# Supplementary Note: Sequence Changes in a Minibinder Against Myosin Essential Light Chain

The target was the myosin essential light chain from *Branchiostoma*, a small helical protein of the family that wraps and stiffens the myosin lever arm. The sequence used may be one domain of it.

Target sequence: MAEIEQSMIDEMKDGFPLFDNKGDGKIDGAQLGDVLRSFGLNPSNAEVEKIAKANEGKRLSFDDYLAIHKQVLGQGEVGSYEDFFEGLKLFDKEGTGLISGAELRHVLATLGEKLTEAQVDELMAGGGGQEDAEGNVNYDTFAKYLMLG

The binder was a 94-residue helical minibinder.

Starting binder sequence: SMLDYADKVAKLMKNKTDENRGEVEKEIRKVAREVRAYLLKFIDEKGVTDPKKRKRQLKILARLFIWKVLDRFEDPKKAPFYYLFLLMREILGN

Predicted complex (target, then binder):
Amino acid sequence: MAEIEQSMIDEMKDGFPLFDNKGDGKIDGAQLGDVLRSFGLNPSNAEVEKIAKANEGKRLSFDDYLAIHKQVLGQGEVGSYEDFFEGLKLFDKEGTGLISGAELRHVLATLGEKLTEAQVDELMAGGGGQEDAEGNVNYDTFAKYLMLG
Amino acid sequence: SMLDYADKVAKLMKNKTDENRGEVEKEIRKVAREVRAYLLKFIDEKGVTDPKKRKRQLKILARLFIWKVLDRFEDPKKAPFYYLFLLMREILGN
């Protein structure tokens, strides 16, 4: 199973009661898709359906949930958002973690939703979209900024 | 409810044109502020008083809301991610 940082475990402990509609310290297996996604994982609809079926009719403690979270994290499946940023890696043949600001602007303006220049400017002005002295952007930082705000 | 807000936001996103883009952005910001108030009220009703825990719970529920908006799209890859970004930023108060 994949390892989870203690700070992430603490965050999940704080959030787990939000999904406990019966007040018994547990959650329904039917909620697993919502819970996984709320805690930052992006399982496919097919994966969510499989996991929910395996836990049908069960009430899950935090420890029960944590085991499922680790299983999904270890599988590495991500949603459409991560597919976009995996595509950016294709521009980074050297594995530096960097993409030029000009190329990032071009991708944002021409692919997907075809953002306007003003919308691109707003995205790039955020902390995650700042260009270094050589005009490059760390796209992992950019992706995290967009996901977390 | 959260689902009612998700329906409203998804409808705004689907009705966007080049001509009404500014009005759609304004309405999405307004709904985001209403969602923020709704989520904070829900958290406060749970008796959460620690500001750090309150922020964590708001972020968790905001993520859930984003996924409920995505559920309204046949293909979530086609949801306009700029408006998802705007929603998240406005709900979190950044």

The site was a groove lined by target helices, with two characters. Its greasy parts included target L18, F19 and F39 in one region and L108, L123, Y145 and L146 in another. Around these stood acidic residues, notably target E11, D14, D34, D83, E113 and E122. The starting binder matched this pattern. On its helix 3, I60 and L61 packed on L18, while R56, R63 and K68 formed salt bridges with D14, E11 and D34. On its helix 4, F81, Y82 and F85 covered the second greasy region, and R89 paired with E122.

Every judgement of binding below derives from a computed prediction about the interface, and the structures are models too; nothing here was measured. Each candidate was compared with the parent sequence, meaning the best design up to that point.

## 1. R21E with F81Y

Two mutations were made together. Binder R21, on helix 2, made only marginal contact with target T116 and Q119. Binder F81, on helix 4, packed on target L108, E113 and L146, and its backbone hydrogen-bonded to E113.

The R21E/F81Y variant's predicted affinity probably stayed level with that of the parent sequence, which was retained. E21 gained a hydrogen bond to target Q119, but Y81 was left grazing target S80. The neighboring binder Y82 also lost its hydrogen bonds to E113 and E122. The new polar contact may have offset the lost packing, though the pair cannot be separated.

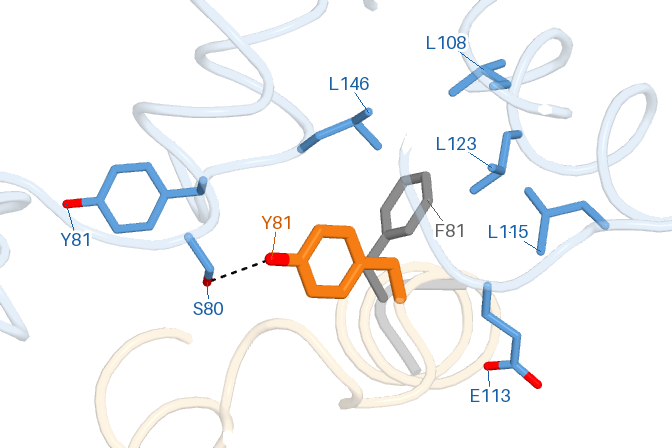
Close-up of F81Y, with the old side chain in gray, the new one in orange and target residues S80, Y81, L108, E113, L115, L123 and L146 in blue. Throughout, dashed lines are the polar contacts of just the one model drawn; a bond that most other predictions lack is treated as absent in the text.

## 2. F73M

Binder F73 sat in the loop between helices 3 and 4 and had no lasting contact with the target.

In this binder, F73M was not predicted to alter binding, and the parent sequence stood. M73 touched nothing on the target either. Elsewhere, the side chain of binder R21 hydrogen-bonded to the backbone of target K114, and binder I60 packed on S38. The simplest inference is that one hydrophobic residue replaced another at a position outside the interface.

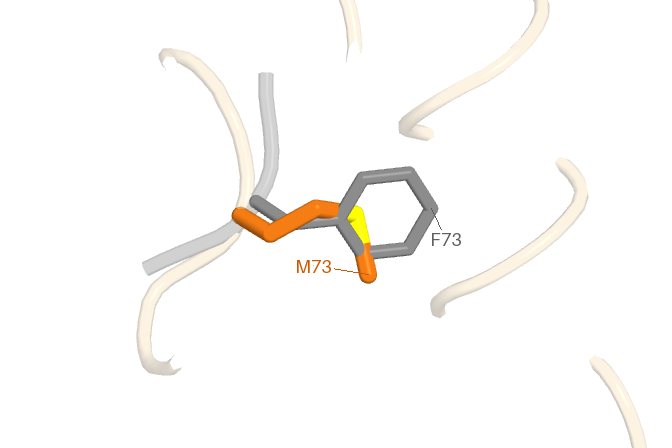
Close-up of F73M, where no target residue is close enough to be drawn.

## 3. P80L with Y82L

Binder P80, in the loop before helix 4, just reached target E113. Binder Y82 did far more: it packed on target L115, Q119, E122 and L123, its side chain hydrogen-bonded to E122, and its backbone hydrogen-bonded to E113.

Predicted engagement of the target by the P80L/Y82L variant persisted unchanged, and the parent sequence was kept. Yet neither new leucine held a steady contact, and the binder shifted on the target. Binder R29 lost its salt bridge with E122, and F81 lost its backbone hydrogen bond to E113 and its packing on L146. Only I60 gained, packing on S38. The contacts do not explain why the prediction held level.

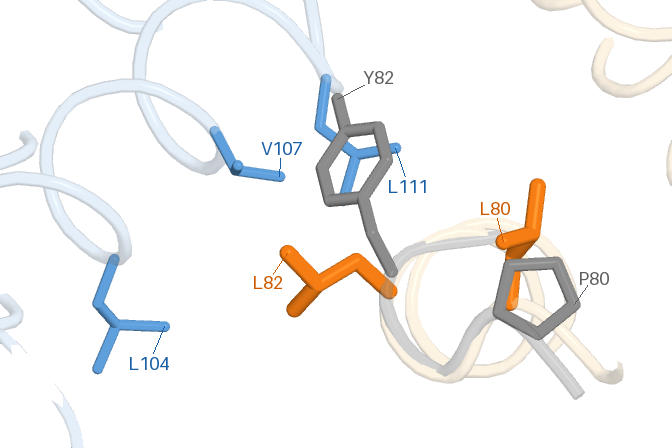
Close-up of Y82L and P80L, with the old binder laid onto the new pose and target residues L104, V107 and L111 drawn.

## 4. I66R

Binder I66, on helix 3, had no steady contact with the target.

I66R can be thought of as a predicted upgrade to binding, and it was carried forward into the parent sequence. The R66 side chain hydrogen-bonded to the backbone of target M147 and packed on the same residue. Nearby, I60 packed on S38, P80 on E113 and L92 on L148. A likely reason is reach: arginine is long and polar enough to make a hydrogen bond that isoleucine cannot.

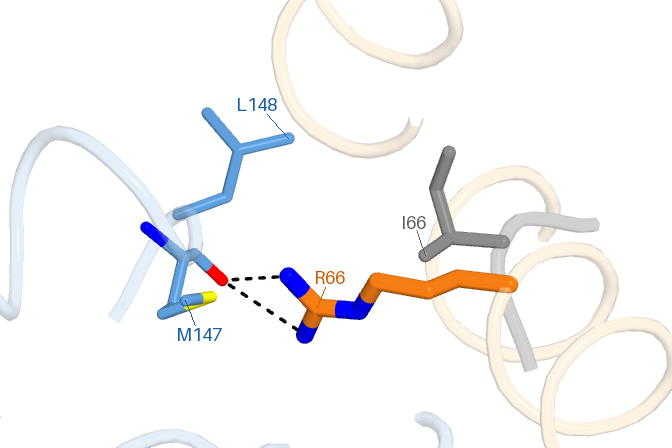
Close-up of I66R, with target residues M147 and L148 drawn.

## 5. I60M with F81M

Binder I60, on helix 3, packed on target L18, F19, S38 and F39. Binder F81 packed on target F84, L108, E113, L115 and L146, with its backbone hydrogen bond to E113 in place.

Under I60M and F81M, the predicted affinity of this binder did not move, and the parent sequence was unchanged. M60 left L18 and F19 but packed on E11, G15, S38 and F39. M81 kept the backbone hydrogen bond and packed on F84 alone. Binder L64 gained packing on S38, and D71 a hydrogen bond to N45. Methionine is flexible and hydrophobic, which may have let both positions adapt, but their separate effects are unknown.

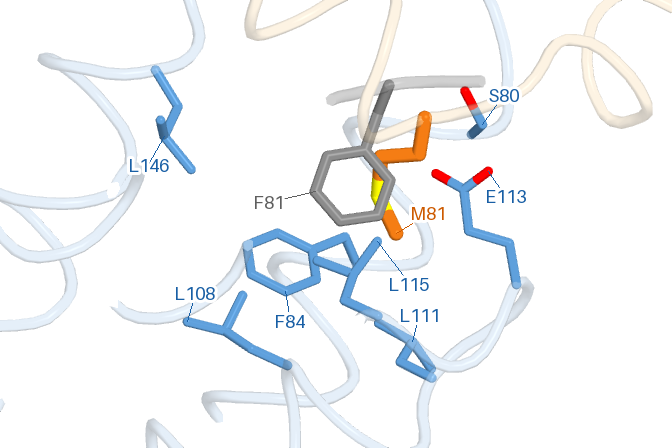
Close-up of F81M, with target residues S80, F84, L108, L111, E113, L115 and L146 drawn.

## 6. I60Y

The same helix 3 position was changed alone, again starting from isoleucine packed on target L18, F19, S38 and F39.

Binding to the target after I60Y was reduced, tentatively, according to the prediction, so the parent sequence kept I60. The Y60 side chain hydrogen-bonded to the backbone of target E11 and packed on E11, G15, S38 and F39, but no longer on L18 or F19. Binder L64 gained S38, while M88 and L92 both lost L148. Size is a plausible cause: tyrosine is bulkier than isoleucine and more rigid than methionine, which also left L18 and F19 without a predicted penalty, albeit alongside F81M.

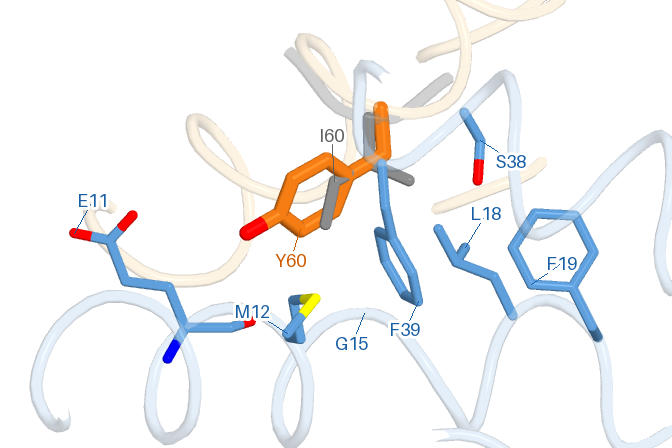
Close-up of I60Y, with target residues E11, M12, G15, L18, F19, S38 and F39 drawn.

## 7. P80G with F81L

Binder P80 packed on target E113. Its neighbor F81 packed on target F84, L108, E113, L115 and L146 and hydrogen-bonded to E113 through its backbone.

The P80G/F81L variant's predicted affinity probably rose above that of the parent sequence, and both mutations were carried forward. G80 made no steady contact, and L81 packed only on F84 and L146. Binder I60 added packing on E11, and Y82 on E122. With fewer direct contacts at the mutated positions, the contact pattern does not account for the gain, nor can it be assigned to either mutation.

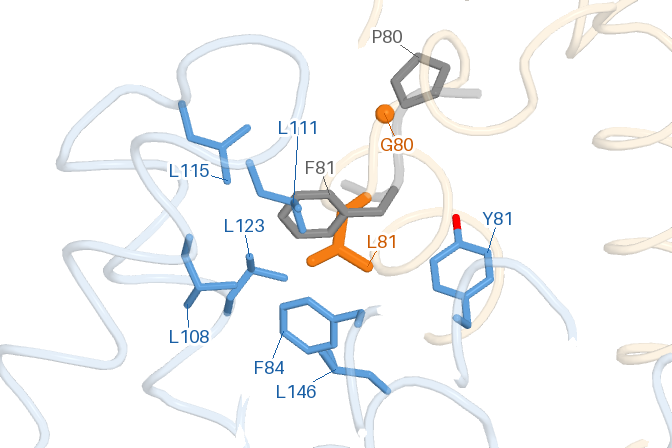
Close-up of F81L and P80G, with target residues Y81, F84, L108, L111, L115, L123 and L146 drawn.

## 8. L84P

Binder L84, near the start of helix 4, had no steady contact with the target.

In this binder, L84P was predicted to boost binding, and it joined the parent sequence. P84 itself only brushed target Y81. The larger changes lay elsewhere: binder K77 packed on target D83 and formed a salt bridge with it, and R56 packed on D10, while L81 lost L146. The attraction between K77 and D83 may have contributed, which would make this an indirect effect.

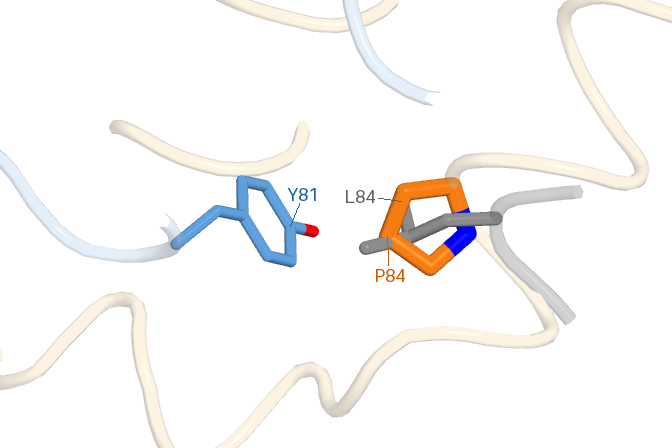
Close-up of L84P, with target residue Y81 drawn.

## 9. Y82F

Binder Y82 packed on target L115, Q119, E122 and L123. Its side chain hydrogen-bonded to E122 and its backbone to E113.

Predicted engagement of the target by the Y82F variant persisted unchanged, and the parent sequence retained tyrosine. F82 packed on the same four target residues but had neither hydrogen bond. The aromatic ring was preserved, so packing may matter more here than the hydroxyl group.

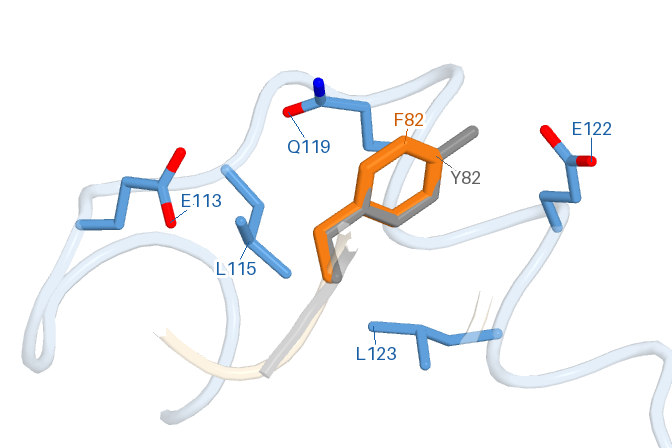
Close-up of Y82F, with target residues E113, L115, Q119, E122 and L123 drawn.

## 10. R63K

Binder R63, on helix 3, formed a salt bridge with target E11. Its side chain also hydrogen-bonded to the backbone of S38 and L148, and it packed on both.

R63K can be thought of as a large predicted downgrade to binding, and the parent sequence kept arginine. K63 retained the salt bridge with E11 but lost the hydrogen bonds and the packing. Binder R56 also lost its packing on D10 and E11. Both side chains are positively charged, so charge alone seems insufficient; arginine's larger head group can make several hydrogen bonds at once.

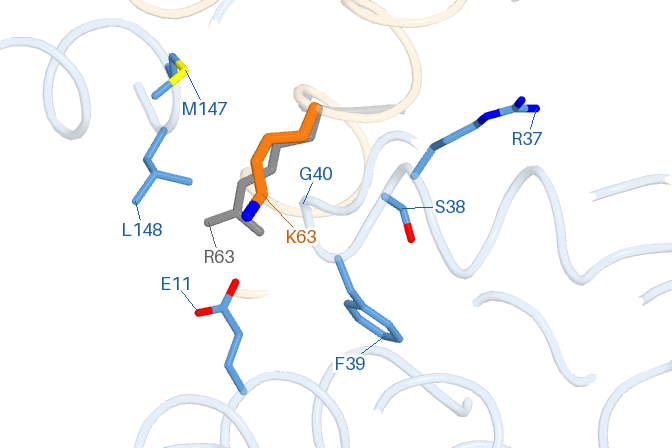
Close-up of R63K, with target residues E11, R37, S38, F39, G40, M147 and L148 drawn.

## 11. L70V

Binder L70, on helix 3, lay at the margin of the interface and just met target Y81.

Under L70V, the predicted affinity of this binder did not move, and the parent sequence stayed as it was. V70 lost that marginal contact. Binder K16 gained a salt bridge with E113, whereas L81 and Y82 lost their backbone hydrogen bonds to the same residue. Trimming a hydrophobic side chain that contributed little would be expected to cost little.

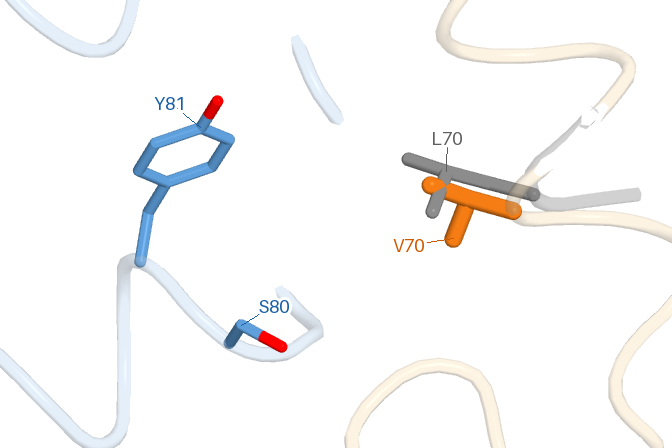
Close-up of L70V, with target residues S80 and Y81 drawn.

## 12. P76I with L86Q

Binder P76, in the loop before helix 4, packed on target S80. Binder L86, on helix 4, had slight contact with target E122.

Binding to the target after P76I and L86Q was reduced, tentatively, by the same kind of prediction, and neither mutation was kept. I76 still packed on S80, while Q86 had no steady contact. Binder K16 gained a salt bridge with E113, and L81 packed on L111. Against that, K77 lost its packing and salt bridge with D83, and R56 lost D10. The broken K77–D83 charge pair may explain part of the loss, but the two mutations cannot be told apart.

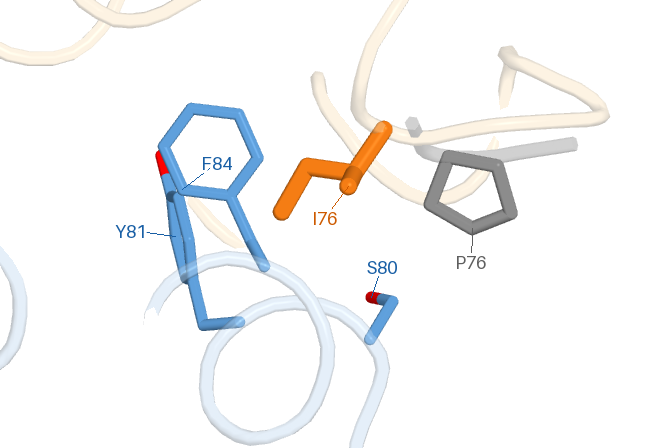
Close-up of P76I, with target residues S80, Y81 and F84 drawn.

## 13. I60Y in the updated parent

I60Y recurred, now in a parent sequence carrying I66R, P80G, F81L and L84P. Here I60 packed on target E11, L18, F19, S38 and F39.

The I60Y variant's predicted affinity probably sank far below that of the parent sequence, which kept isoleucine. Y60 again hydrogen-bonded through its side chain to the backbone of E11 and packed on E11, G15, S38 and F39, without L18 or F19. Binder L64 gained S38. However, R63 lost its salt bridge with E11 and its hydrogen bond to the backbone of S38, and R56 lost D10. The bulkier side chain may have disturbed these neighbors.

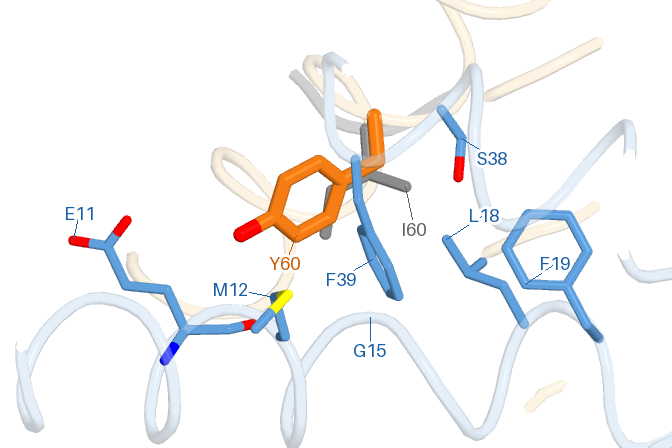
Close-up of I60Y in the updated parent, with target residues E11, M12, G15, L18, F19, S38 and F39 drawn.

## 14. R89E

Binder R89, on helix 4, packed on target E122. The mutation reversed its charge.

In this binder, R89E was predicted to boost binding, and it was carried forward. E89 left E122, then hydrogen-bonded to and packed on target Y145. Binder N94 also hydrogen-bonded to Y145, while K46 lost its packing on L18. Glutamate can hydrogen-bond with tyrosine, which may have been worth more than arginine's proximity to an acidic residue.

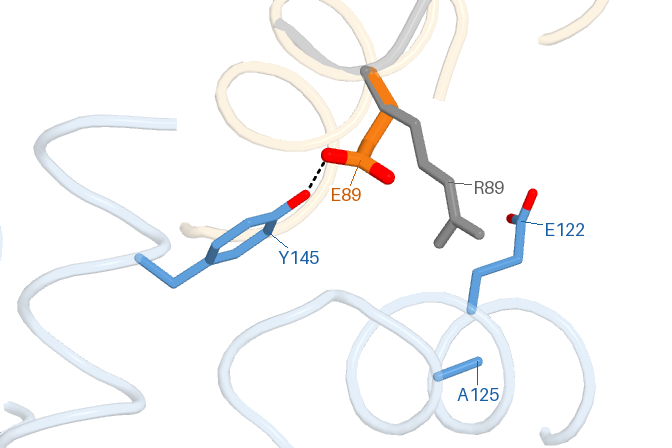
Close-up of R89E, with target residues E122, A125 and Y145 drawn.

## 15. R63K in the updated parent

R63K also recurred, now with R89E present. R63 still formed its salt bridge with target E11, hydrogen-bonded through its side chain to the backbone of S38 and L148, and packed on both.

Predicted engagement of the target by the R63K variant waned sharply, and arginine stayed. K63 packed only on target G149, losing even the salt bridge with E11. Binder K46 packed on L18 and hydrogen-bonded to the backbone of D20, but R56 lost D10 and E11, and K77 lost S80. As before, lysine's smaller head group probably could not replace arginine's several polar contacts.

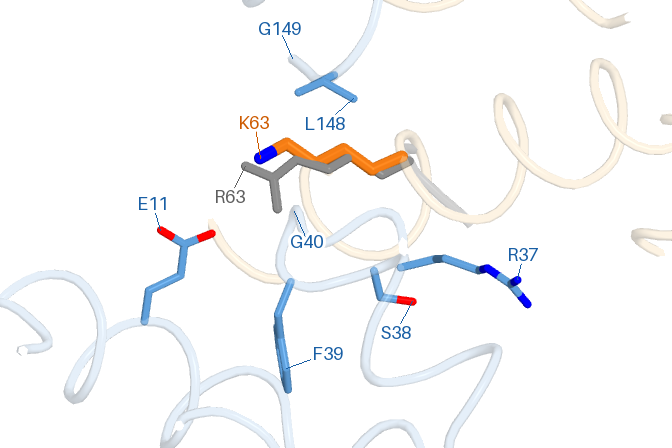
Close-up of R63K in the updated parent, with target residues E11, R37, S38, F39, G40, L148 and G149 drawn.

## 16. F85Y

Binder F85, on helix 4, packed on target E122, L123, G126 and L146.

F85Y can be thought of as a predicted downgrade to binding, and the parent sequence kept phenylalanine. The Y85 side chain hydrogen-bonded to the backbone of E122 and packed on E122, L123, Y145 and L146, but not G126. Binder N94 lost its hydrogen bond to Y145. The added hydroxyl probably suited this largely hydrophobic contact poorly, despite its new hydrogen bond.

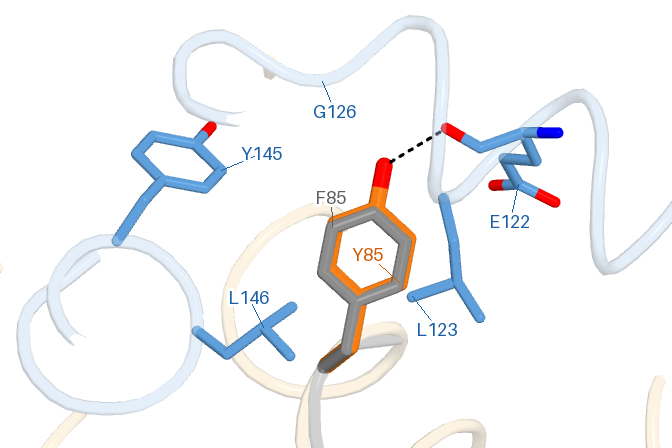
Close-up of F85Y, with target residues E122, L123, G126, Y145 and L146 drawn.

## The final design

The best design overall carried I66R, P80G, F81L, L84P and R89E. It was predicted to bind far better than the starting binder, through a confidently modelled interface.

Final binder sequence: SMLDYADKVAKLMKNKTDENRGEVEKEIRKVAREVRAYLLKFIDEKGVTDPKKRKRQLKILARLFRWKVLDRFEDPKKAGLYYPFLLMEEILGN

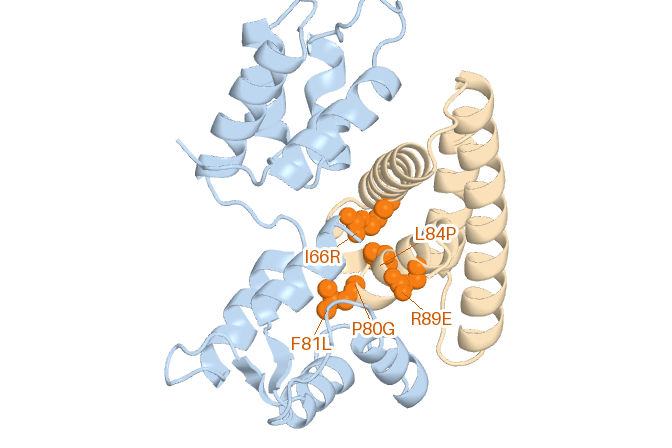
The whole final complex, with the target in pale blue, the binder in pale orange and the side chains that differ from the start as orange spheres.

## What this target wants from a binder

The predictions favor a helix 3 that combines a compact hydrophobic center with well-placed positive charge. Position 60 favored isoleucine, set against target L18, F19 and F39; tyrosine was predicted to be worse both times, while methionine was tolerated only in a paired change. Position 63 favored arginine specifically, since lysine was predicted to be far worse twice. Position 66 favored arginine, which reached the backbone near target M147. R56 and K68, never varied, faced acidic D14 and D34 and are sensible to keep.

On helix 4, position 85 favored phenylalanine over tyrosine. Position 82 tolerated loss of its hydroxyl; leucine there also held level, but with a second mutation and a shifted pose. Leucine at 81 and glycine at 80 were favorable together, with their shares unresolved. Proline at 84 was favored despite little direct contact, and glutamate at 89 was favored opposite target Y145.

The main things to avoid are bulk at position 60, lysine in place of R63, and an added hydroxyl at position 85. Changes around the loop before helix 4 also call for care, because the K77–D83 salt bridge disappeared in the unfavorable P76I/L86Q pair. Matching charge is a useful guide on this acidic surface, but R63K and R89E suggest that the particular hydrogen bonds a side chain can make matter as well.